Client: The target is a peptidoglycan-N-acetylglucosamine deacetylase from Actinomycetes: MMVNLCFHGLGVCEREREPGEARYWMKEDVFLGVLDAVADRADVALSFDDGNRSDAEIALPALRERGLTATFFVLAGRLDDPASLDAADLRALRAEGMSIGSHGWSHIPWRGLTSADAKREFIDARSALEGASGAKISEAAFPLGRYDRSALRRLKAAGYRTVFTSDRFPARKSSWLQARYSVTADDTVESVSRIARGRPGLHEARNVLASAVKRVR

The starting design is a 91-residue minibinder: GLDEYDDFVEETLRRLLAALRRHRERVAREGSERSRRAYGYAEILERVVERLLRGEEVPDFEAELVEEDDDVAVVRVNAPALAAEEERRRR

Structure prediction before any mutation:
């Protein structure tokens, strides 16, 4: 069983690009403490959503110093944003042994998509990220934690090897669809350590029910 | 299981279903008023889990964790379409 942790921005969120973004930004000292707390755990995986500049400036040096790796799920529509990762950053992440995944194009929910939006989010975004990074992209993560059966079927048909949610329960490493725990500004080293070492309880069972509903709708 | 579920999700749903069925059997044996109040929620949730394991949609389903401590969780379940269906089936 894996505990998949999901970070967003690190340090100070100087400007929210979306309402409530700052809530998902973790202070740098807490982030470093979390890395130290999970560094020995083979059953913990690390990921970052949105492709924030802090991925290159804070996450990459901290991971490298600790001999850790992670997957970075990047928005293709933000590659020209100075607050976000650019093509050179993606290549630098790759050169240091990190994985690049797709977070789509526009950070829209992957529920009820039109065919045109699905092509842009699943296919065009992957092509843009492959061009920018020089790497094959085989993993995706759902923006905003929303999805439906149609999105799952389209992502599988598009050849993604693994897709990640934010449904907050452990996952089997072999599963095509894997849940993640998103961390927030309110988390501490202790609270994340409890997530990483805790056994699934009633909160996780409730979250599994919610996930099952999303998967068949 | 379904292609949409991994082994953890399916296993968790099956364990929950087994627990709900044991609860229903206990309620039937005891016949207490306390047990009868819990009966409707457990029956609806059992039907929800059965549908999910079959890959079926569950319209109007909401489950909310209302209260939790070390030993007990209270979950509010709303599934009015399934509740109406269960009422018709009991005839």
């Amino acid at each position: 069983m894996m505990v998949n942790l999901c970070f967003h921005g690190l340090g100070v969120c100087e400007r929210e690009r979306e309402p409530g973004e700052a809530r998902y930004w973790m202070k740098e000292d807490v982030f470093l403490g979390v890395l130290d707390a999970v560094a020995d755990r083979a059953d913990v995986a690390l990921s970052f959503d949105d492709g924030n500049r802090s991925d290159a400036e804070i996450a990459l040096p901290a991971l490298r110093e600790r001999g850790l790796t992670a997957t970075f799920f990047v928005l293709a529509g933000r590659l020209d944003d100075p607050a976000s990762l650019d093509a050179a950053d993606l290549r630098a992440l790759r050169a240091e042994g990190m994985s690049i995944g797709s977070h789509g194009w526009s950070h829209i929910p992957w529920r009820g998509l039109t065919s045109a939006d699905a092509k842009r989010e699943f296919i065009d975004a992957r092509s843009a990220l492959e061009g920018a990074s020089g790497a094959k992209i085989s993993e995706a993560a759902f923006p905003l934690g929303r999805y439906d059966r149609s999105a799952l079927r389209r992502l599988k048909a598009a050849g993604y090897r693994t897709v990640f949610t934010s449904d907050r329960f452990p996952a089997r490493k072999s599963s095509w669809l894997q849940a993640r725990y998103s961390v927030t500004a309110d988390d501490t080293v202790e609270s994340v350590s409890r997530i990483a070492r805790g056994r699934p309880g009633l909160h996780e069972a409730r979250n599994v029910l919610a996930s099952a509903v999303k998967r068949v709708r | 299981g379904l292609d949409e579920y991994d082994d953890f999700v399916e296993e968790t749903l099956r364990r929950l279903l087994a627990a709900l069925r044991r609860h229903r059997e206990r309620v039937a044996r005891e016949g207490s008023e306390r047990s009868r109040r819990a009966y409707g929620y457990a029956e609806i949730l059992e039907r929800v889990v059965e549908r999910l394991l079959r890959g079926e949609e569950v319209p109007d389903f909401e489950a909310e964790l209302v209260e939790e401590d070390d030993d007990v969780a209270v979950v509010r379940v709303n599934a009015p379409a399934l509740a109406a269906e269960e009422e018709r089936r009991r005839r």

Where do they meet?

Consultant: Structures and outcomes here are all computed, with no lab measurement behind them. Residues numbered above 91 are the target's, and the rest are the binder's unless I say otherwise.

The site centers on a target helix exposing hydrophobic side chains: Leu202, Ala205, Val208, Leu209, Ala212, Val213 and Val216. The binder covers them with residues including Tyr5, Phe8, Val9, Thr12, Leu13, Leu16, Leu52 and Phe61. Around this patch lie the target's Phe169 and several arginines, including Arg149, Arg172, Arg206 and Arg215. Each mutant is made from, and compared with, the best design so far, called the reference.

Client: Do asparagine in place of Glu4, tyrosine in place of Leu16 and isoleucine in place of Leu45 improve or worsen predicted binding?

Consultant: They worsen it greatly. In the reference, Glu4 forms a salt bridge with Arg149, Leu16 rests on Leu209, and Leu45 grazes that same leucine. The mutant cannot be placed reliably, so lost charge pairing and crowding by tyrosine are only possible causes.

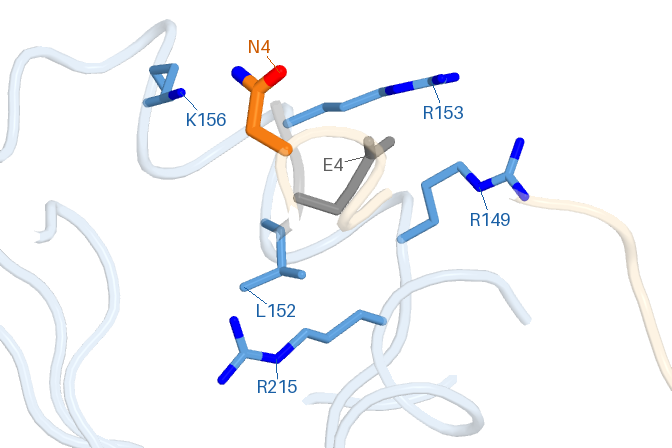
Asparagine in place of Glu4, overlaid on the reference pose, with the old side chain gray, the new one orange and target residues, including Arg149 and Arg215, blue. Throughout, dashed lines are the polar contacts of just the one model drawn; only those that persist from model to model count as bonds in the text.

Client: Do glutamine in place of Glu4, leucine in place of Val9 and aspartate in place of Glu11 undermine what the reference does well?

Consultant: Yes, predicted binding falls. Gln4 keeps the backbone hydrogen bond to Arg215 but loses the Arg149 salt bridge, and Thr12 leaves Ala205. Leu9 adds Ser211, Ala212 and Arg215 to valine's contacts, while Asp11 gains a salt bridge with Arg172. New contacts evidently need not make a better design.

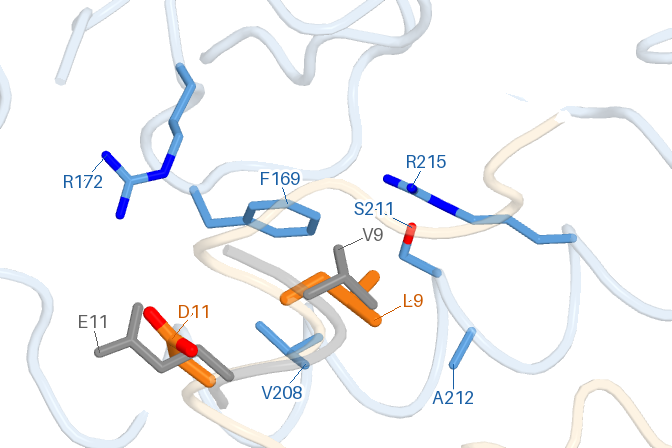
Leucine in place of Val9 and aspartate in place of Glu11, with target Phe169, Arg172, Val208 and Arg215.

Client: Is the mutant with proline in place of Glu33 and isoleucine in place of Ala63 expected to bind worse?

Consultant: No, better, and it becomes the reference. Ile63 keeps alanine's backbone hydrogen bond to Arg206 and also lies against that residue, plausibly because arginine's long stem offers hydrophobic surface. Position 33 has no lasting target contact either way. Elsewhere, Glu4 gains Val216, while Phe8 loses Pro170 and Val208. Neither swap can be credited alone.

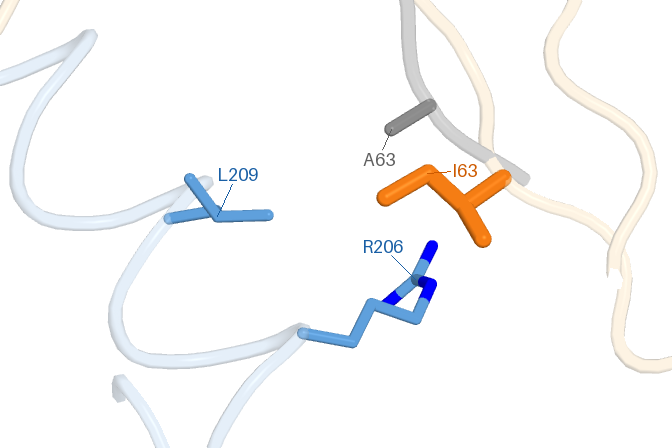
Isoleucine in place of Ala63, with target Arg206 and Leu209.

Client: Say whether isoleucine in place of Phe8, with leucine in place of both Glu67 and Arg76, raises predicted binding.

Consultant: It does, by a lot, and all three swaps join the reference. Phe8 touched the target's Met1 and Phe169; Ile8 touches Phe169 and Pro200. Leu67 meets Leu202, a hydrophobic pairing where glutamate had no stable contact. Position 76 stays off the interface.

The binder also shifts. Tyr5 settles against Leu152, Trp176 and Leu177, while Glu4 gives up its bonds to Arg149 and Arg215. Better hydrophobic fit may outweigh those losses, though each swap's share is unknown.

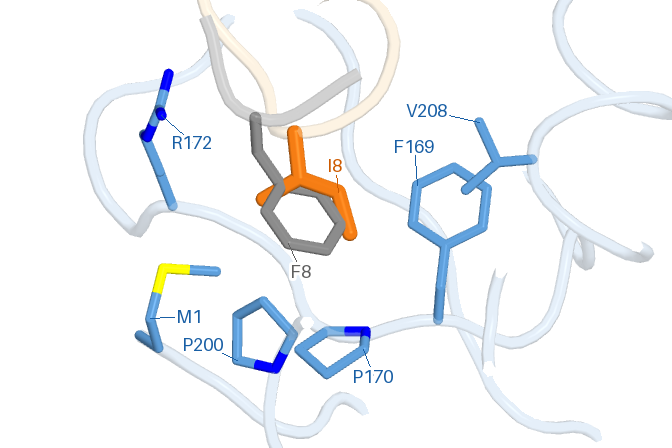
Isoleucine in place of Phe8, with target Met1, Phe169 and Pro200.

Client: Can you tell me whether methionine in place of Val58 and tyrosine in place of Leu67 help or hurt?

Consultant: They hurt predicted binding badly. Met58 loses valine's faint touch on Val213, and Tyr67 only skims Leu202, perhaps because its ring fits less snugly than leucine. A new Asp60 salt bridge to Arg111 and contact between Ile63 and Leu209 don't compensate.

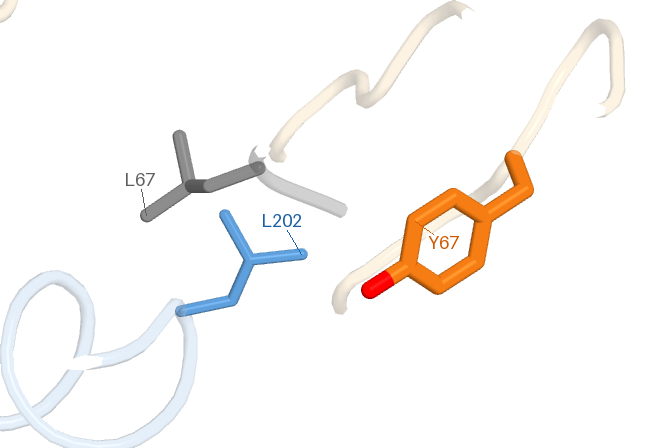
Tyrosine in place of Leu67 near target Leu202, with the reference overlaid on the new pose.

Client: Do aspartate in place of Tyr5, alanine in place of Arg54 and leucine in place of Ala84 undercut the reference?

Consultant: Yes, severely, in the prediction. Tyr5 lay against Leu152, Trp176, Leu177 and Arg215, whereas Asp5 merely brushes Arg172. Asp6 and Asp7 lose their bonds to Arg172, as does Ile63 to Arg206. Positions 54 and 84 don't engage the target in either form, so the missing ring is the likeliest cause.

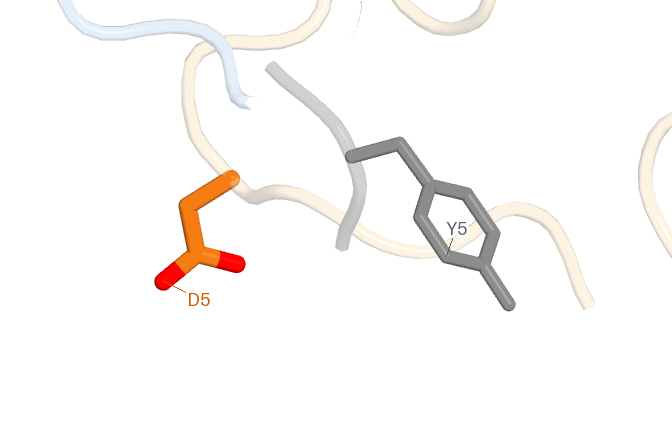
Aspartate in place of Tyr5, with the reference overlaid on the new pose and no target residue close enough to draw.

Client: Will aspartate in place of Tyr5 bind worse when paired with isoleucine in place of Thr12?

Consultant: Yes, it is predicted to be far worse. The tyrosine ring is gone again, and Thr12, which sat against Val208, is enlarged. No dependable pose emerges, but a second setback with Asp5 strengthens the suspicion that a small, charged side chain is unsuitable there.

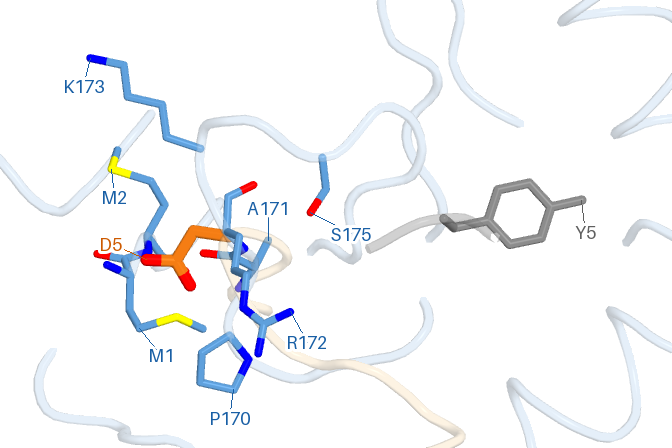
Aspartate in place of Tyr5, overlaid on the reference pose, with target Pro170, Arg172 and Ser175.

Client: Tell me whether arginine in place of Leu16 and lysine in place of Leu67 raise binding.

Consultant: They don't; they lower predicted binding sharply. Leu16 covered Leu202, Ala205 and Leu209, and Leu67 shared Leu202. The mutant's placement is uncertain, but positive charges would plausibly suit neither that hydrophobic patch nor the arginines around it.

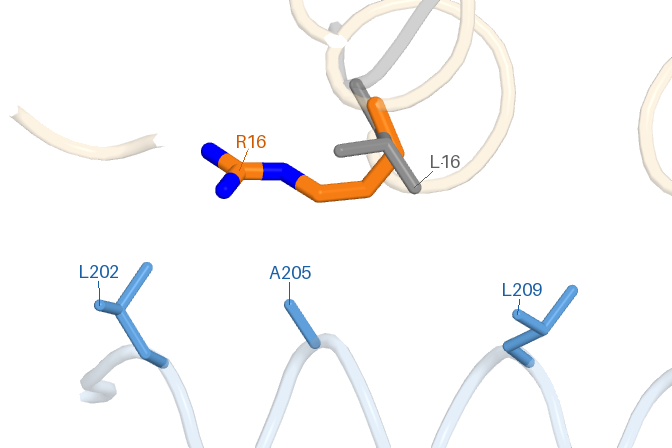
Arginine in place of Leu16, with target Leu202, Ala205 and Leu209.

Client: Is binding improved or worsened by valine in place of Ile8, leucine in place of Thr12 and tyrosine in place of Leu52?

Consultant: Greatly worsened, according to the prediction. Ile8 met Phe169 and Pro200, Thr12 met Val208, and Leu52 met Ala212 and Val213. There is no trustworthy new pose to inspect. Shrinking one side chain while enlarging two may spoil a close fit, even with largely hydrophobic replacements.

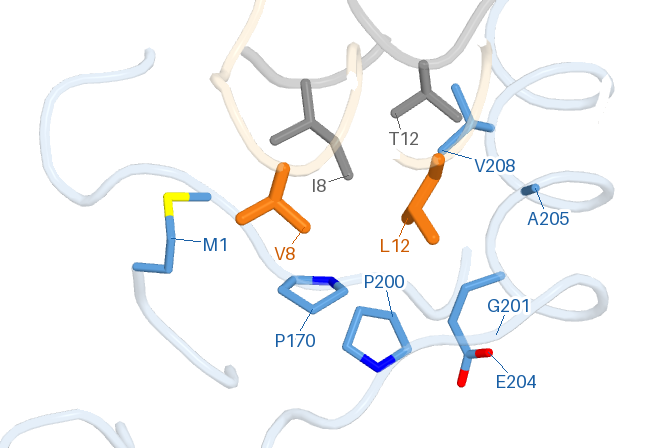
Leucine in place of Thr12 and valine in place of Ile8, with target Pro200, Ala205 and Val208.

Client: Do glycine in place of Leu16 and valine in place of Glu64 undermine the reference's strengths?

Consultant: Yes, modelled binding drops steeply. Glycine has no side chain to cover Leu202, Ala205 and Leu209, and may also loosen the binder's helix. Val64 loses glutamate's marginal contact with Arg206. The binder shifts, and although Glu4 gains a backbone hydrogen bond to Lys156, Ile8 leaves Pro200, Leu67 leaves Leu202, and Ile63 loses its Arg206 bond.

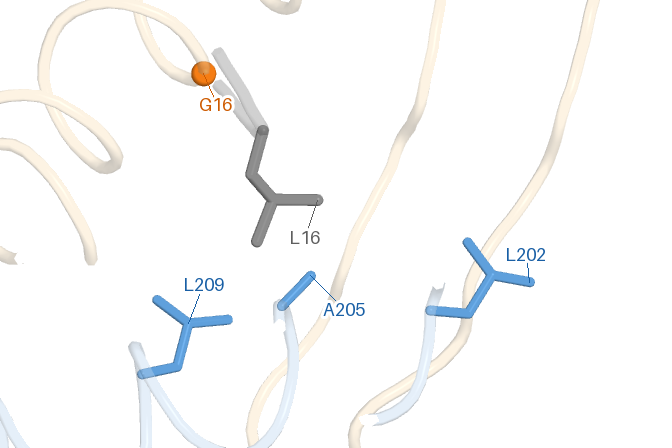
Glycine in place of Leu16, with target Leu202, Ala205 and Leu209.

Client: Is the mutant with glutamine in place of Glu4 and lysine in place of Leu45 going to bind worse?

Consultant: Yes, it is expected to be much worse. Glu4 only grazed Lys156, and Leu45 only grazed Leu209, so those contacts explain little, and the mutant has no clear pose. Lysine might disturb the binder's own packing, and both swaps make it more positive against a positive site.

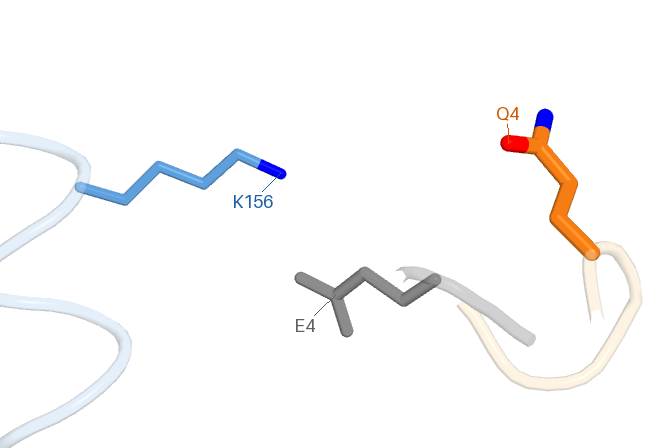
Glutamine in place of Glu4, overlaid on the reference pose, with target Lys156.

Client: Say whether phenylalanine in place of both Leu52 and Glu56, plus leucine in place of Val58, strengthens binding.

Consultant: It doesn't; predicted binding is far weaker. Leu52 fitted against Ala212 and Val213, while Glu56 and Val58 lightly touched Val216 and Val213 respectively. No convincing pose remains. Both mutants with a ring at 52 fare badly, which suggests limited room, though each carries other swaps.

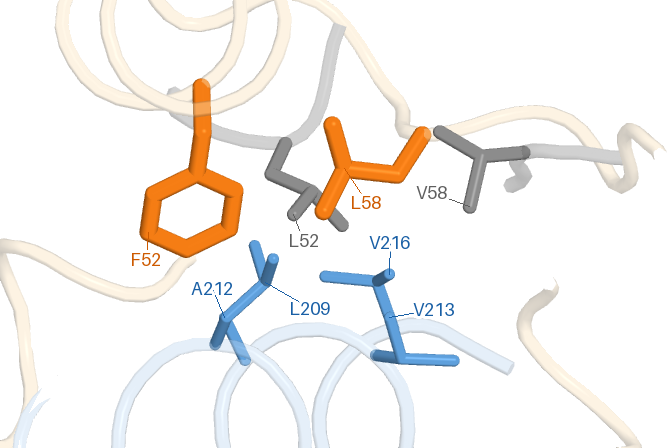
Phenylalanine in place of Leu52 and leucine in place of Val58, with target Ala212, Val213 and Val216.

Client: Do aspartate in place of both Val9 and Arg15, and tryptophan in place of Leu67, improve or worsen binding?

Consultant: They are predicted to worsen it greatly. Val9 nestled among Phe169, Val208 and Arg215, Leu67 lay on Leu202, and Arg15 just reached that leucine. Without a reliable pose, I can only infer that burying a charge at 9 is costly and that tryptophan may be too bulky.

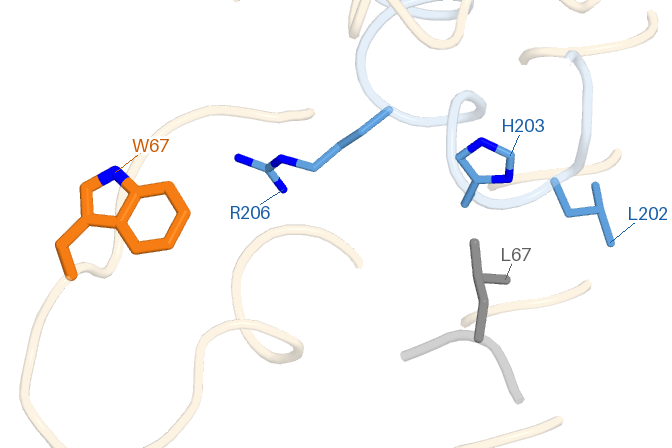
Tryptophan in place of Leu67, overlaid on the reference pose, with target Leu202, His203 and Arg206.

Client: Would serine in place of Asp6 and asparagine in place of Leu67 erode what the reference achieves?

Consultant: Yes, computed binding falls a long way. Asp6 made a salt bridge with Arg172 and a backbone hydrogen bond to Ser175; uncharged Ser6 only skims Ser175 and Arg215. Polar Asn67 loses Leu202. As the binder shifts, Ile8 leaves Pro200, and Leu16 leaves Leu202 and Ala205. Lost charge pairing and lost packing may both contribute.

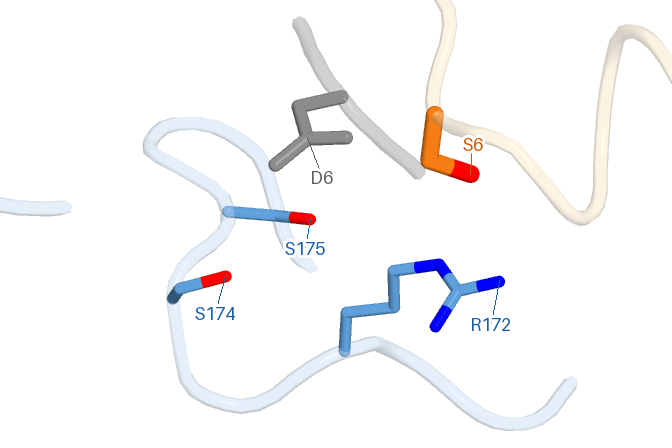
Serine in place of Asp6, with target Arg172, Ser174 and Ser175.

Client: With phenylalanine in place of Tyr5, alanine in place of Ile63 and glutamate in place of Leu67, is predicted binding worse?

Consultant: Yes, far worse. In a shifted pose, Phe5 keeps Arg215 but trades Leu152, Trp176 and Leu177 for Ala212 and Val216. Ala63 lacks the bond to Arg206, and the Arg172 salt bridge passes from Asp6 to Asp7. Glu67 still lies against Leu202, so that contact alone seems insufficient. Since two earlier swaps are reversed, I can't single out tyrosine's missing hydroxyl.

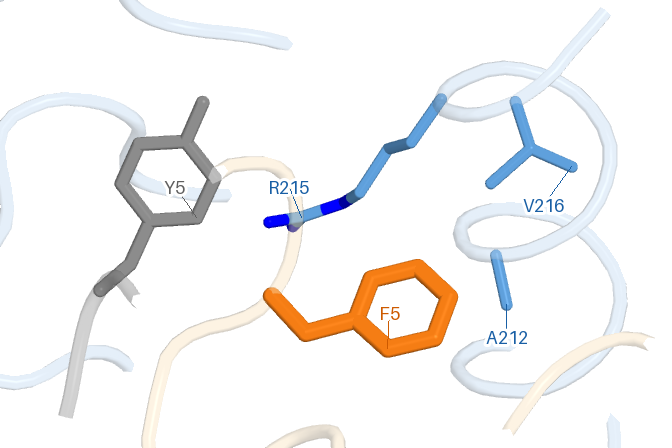
Phenylalanine in place of Tyr5 near target Ala212, Arg215 and Val216, with the reference overlaid on the new pose.

Client: Do tryptophan in place of Tyr5, threonine in place of Ala19 and leucine in place of Phe61 raise binding?

Consultant: They don't; they greatly lower it in the prediction. Trp5 keeps Leu152, Trp176 and Leu177, exchanging Arg215 for Arg153. Thr19 loses a slight touch on Leu202, and the smaller Leu61 loses Val213. Elsewhere, Glu4 pairs with Arg153, Val58 reaches Val213, and Ile8 trades Pro200 for Arg172, while Asp6 loses its salt bridge and Leu16 leaves Leu202. The damage may be spread across the interface.

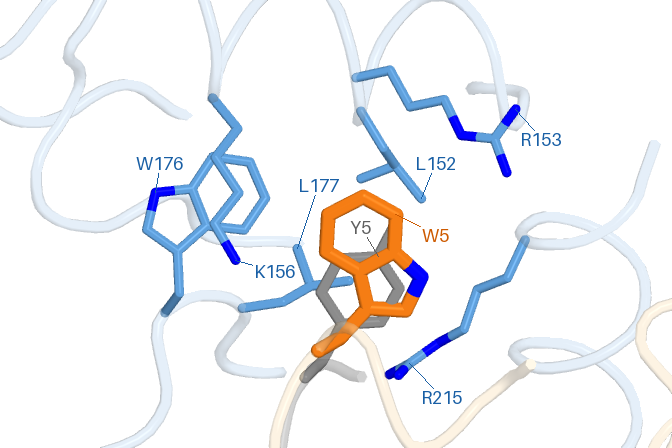
Tryptophan in place of Tyr5, with target Leu152, Arg153, Trp176 and Leu177.

Client: Can you tell me whether methionine in place of Val49, arginine in place of Val58 and asparagine in place of Asp70 improve or worsen predicted binding?

Consultant: They worsen it severely. The original residues only brushed Leu209, Val213 and Leu202 respectively, and the mutant has no credible pose, so contacts don't explain the result. Added positive charge near the target's Arg217 is one possibility.

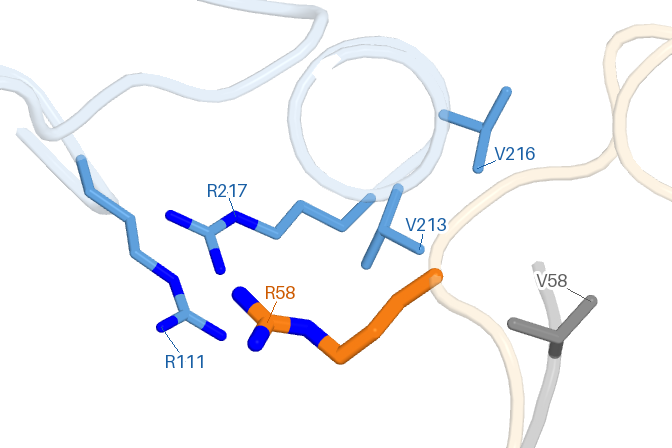
Arginine in place of Val58, overlaid on the reference pose, with target Arg111, Val213 and Arg217.

Client: Which design comes out best overall?

Consultant: The one with isoleucine in place of Phe8 and Ala63, proline in place of Glu33, and leucine in place of Glu67 and Arg76. Its interface is modelled with confidence, and it is predicted to bind far better than the starting design.

Its sequence is: GLDEYDDIVEETLRRLLAALRRHRERVAREGSPRSRRAYGYAEILERVVERLLRGEEVPDFEIELVLEDDDVAVVLVNAPALAAEEERRRR

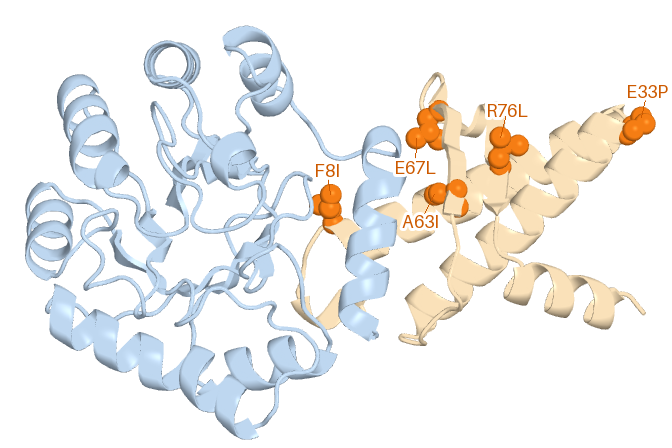
The whole final complex, with the target pale blue, the binder pale orange and side chains that differ from the start as orange spheres.

Client: What does this target want from a binder?

Consultant: Every mutant combines swaps, so individual preferences are inferences. The predictions favor a closely fitted, mostly aliphatic surface along the target helix: Leu16 and Leu67 at Leu202, Val9, Thr12 and Leu13 at Val208, and Leu52 with Phe61 at Val213. Beside it, they favor Ile8 against Phe169 and Pro200, and Tyr5 against Leu152, Trp176 and Leu177. At the rim, they favor acidic side chains, with Asp6 and Glu11 pairing with Arg172 and Asp7 with Arg215, plus Ile63's backbone bond to Arg206.

The changes to avoid, on these predictions, are charge at 9, 16 or 67, glycine at 16, aspartate at 5, aromatic rings at 16, 52 or 67, and extra positive charge facing this arginine-rich site.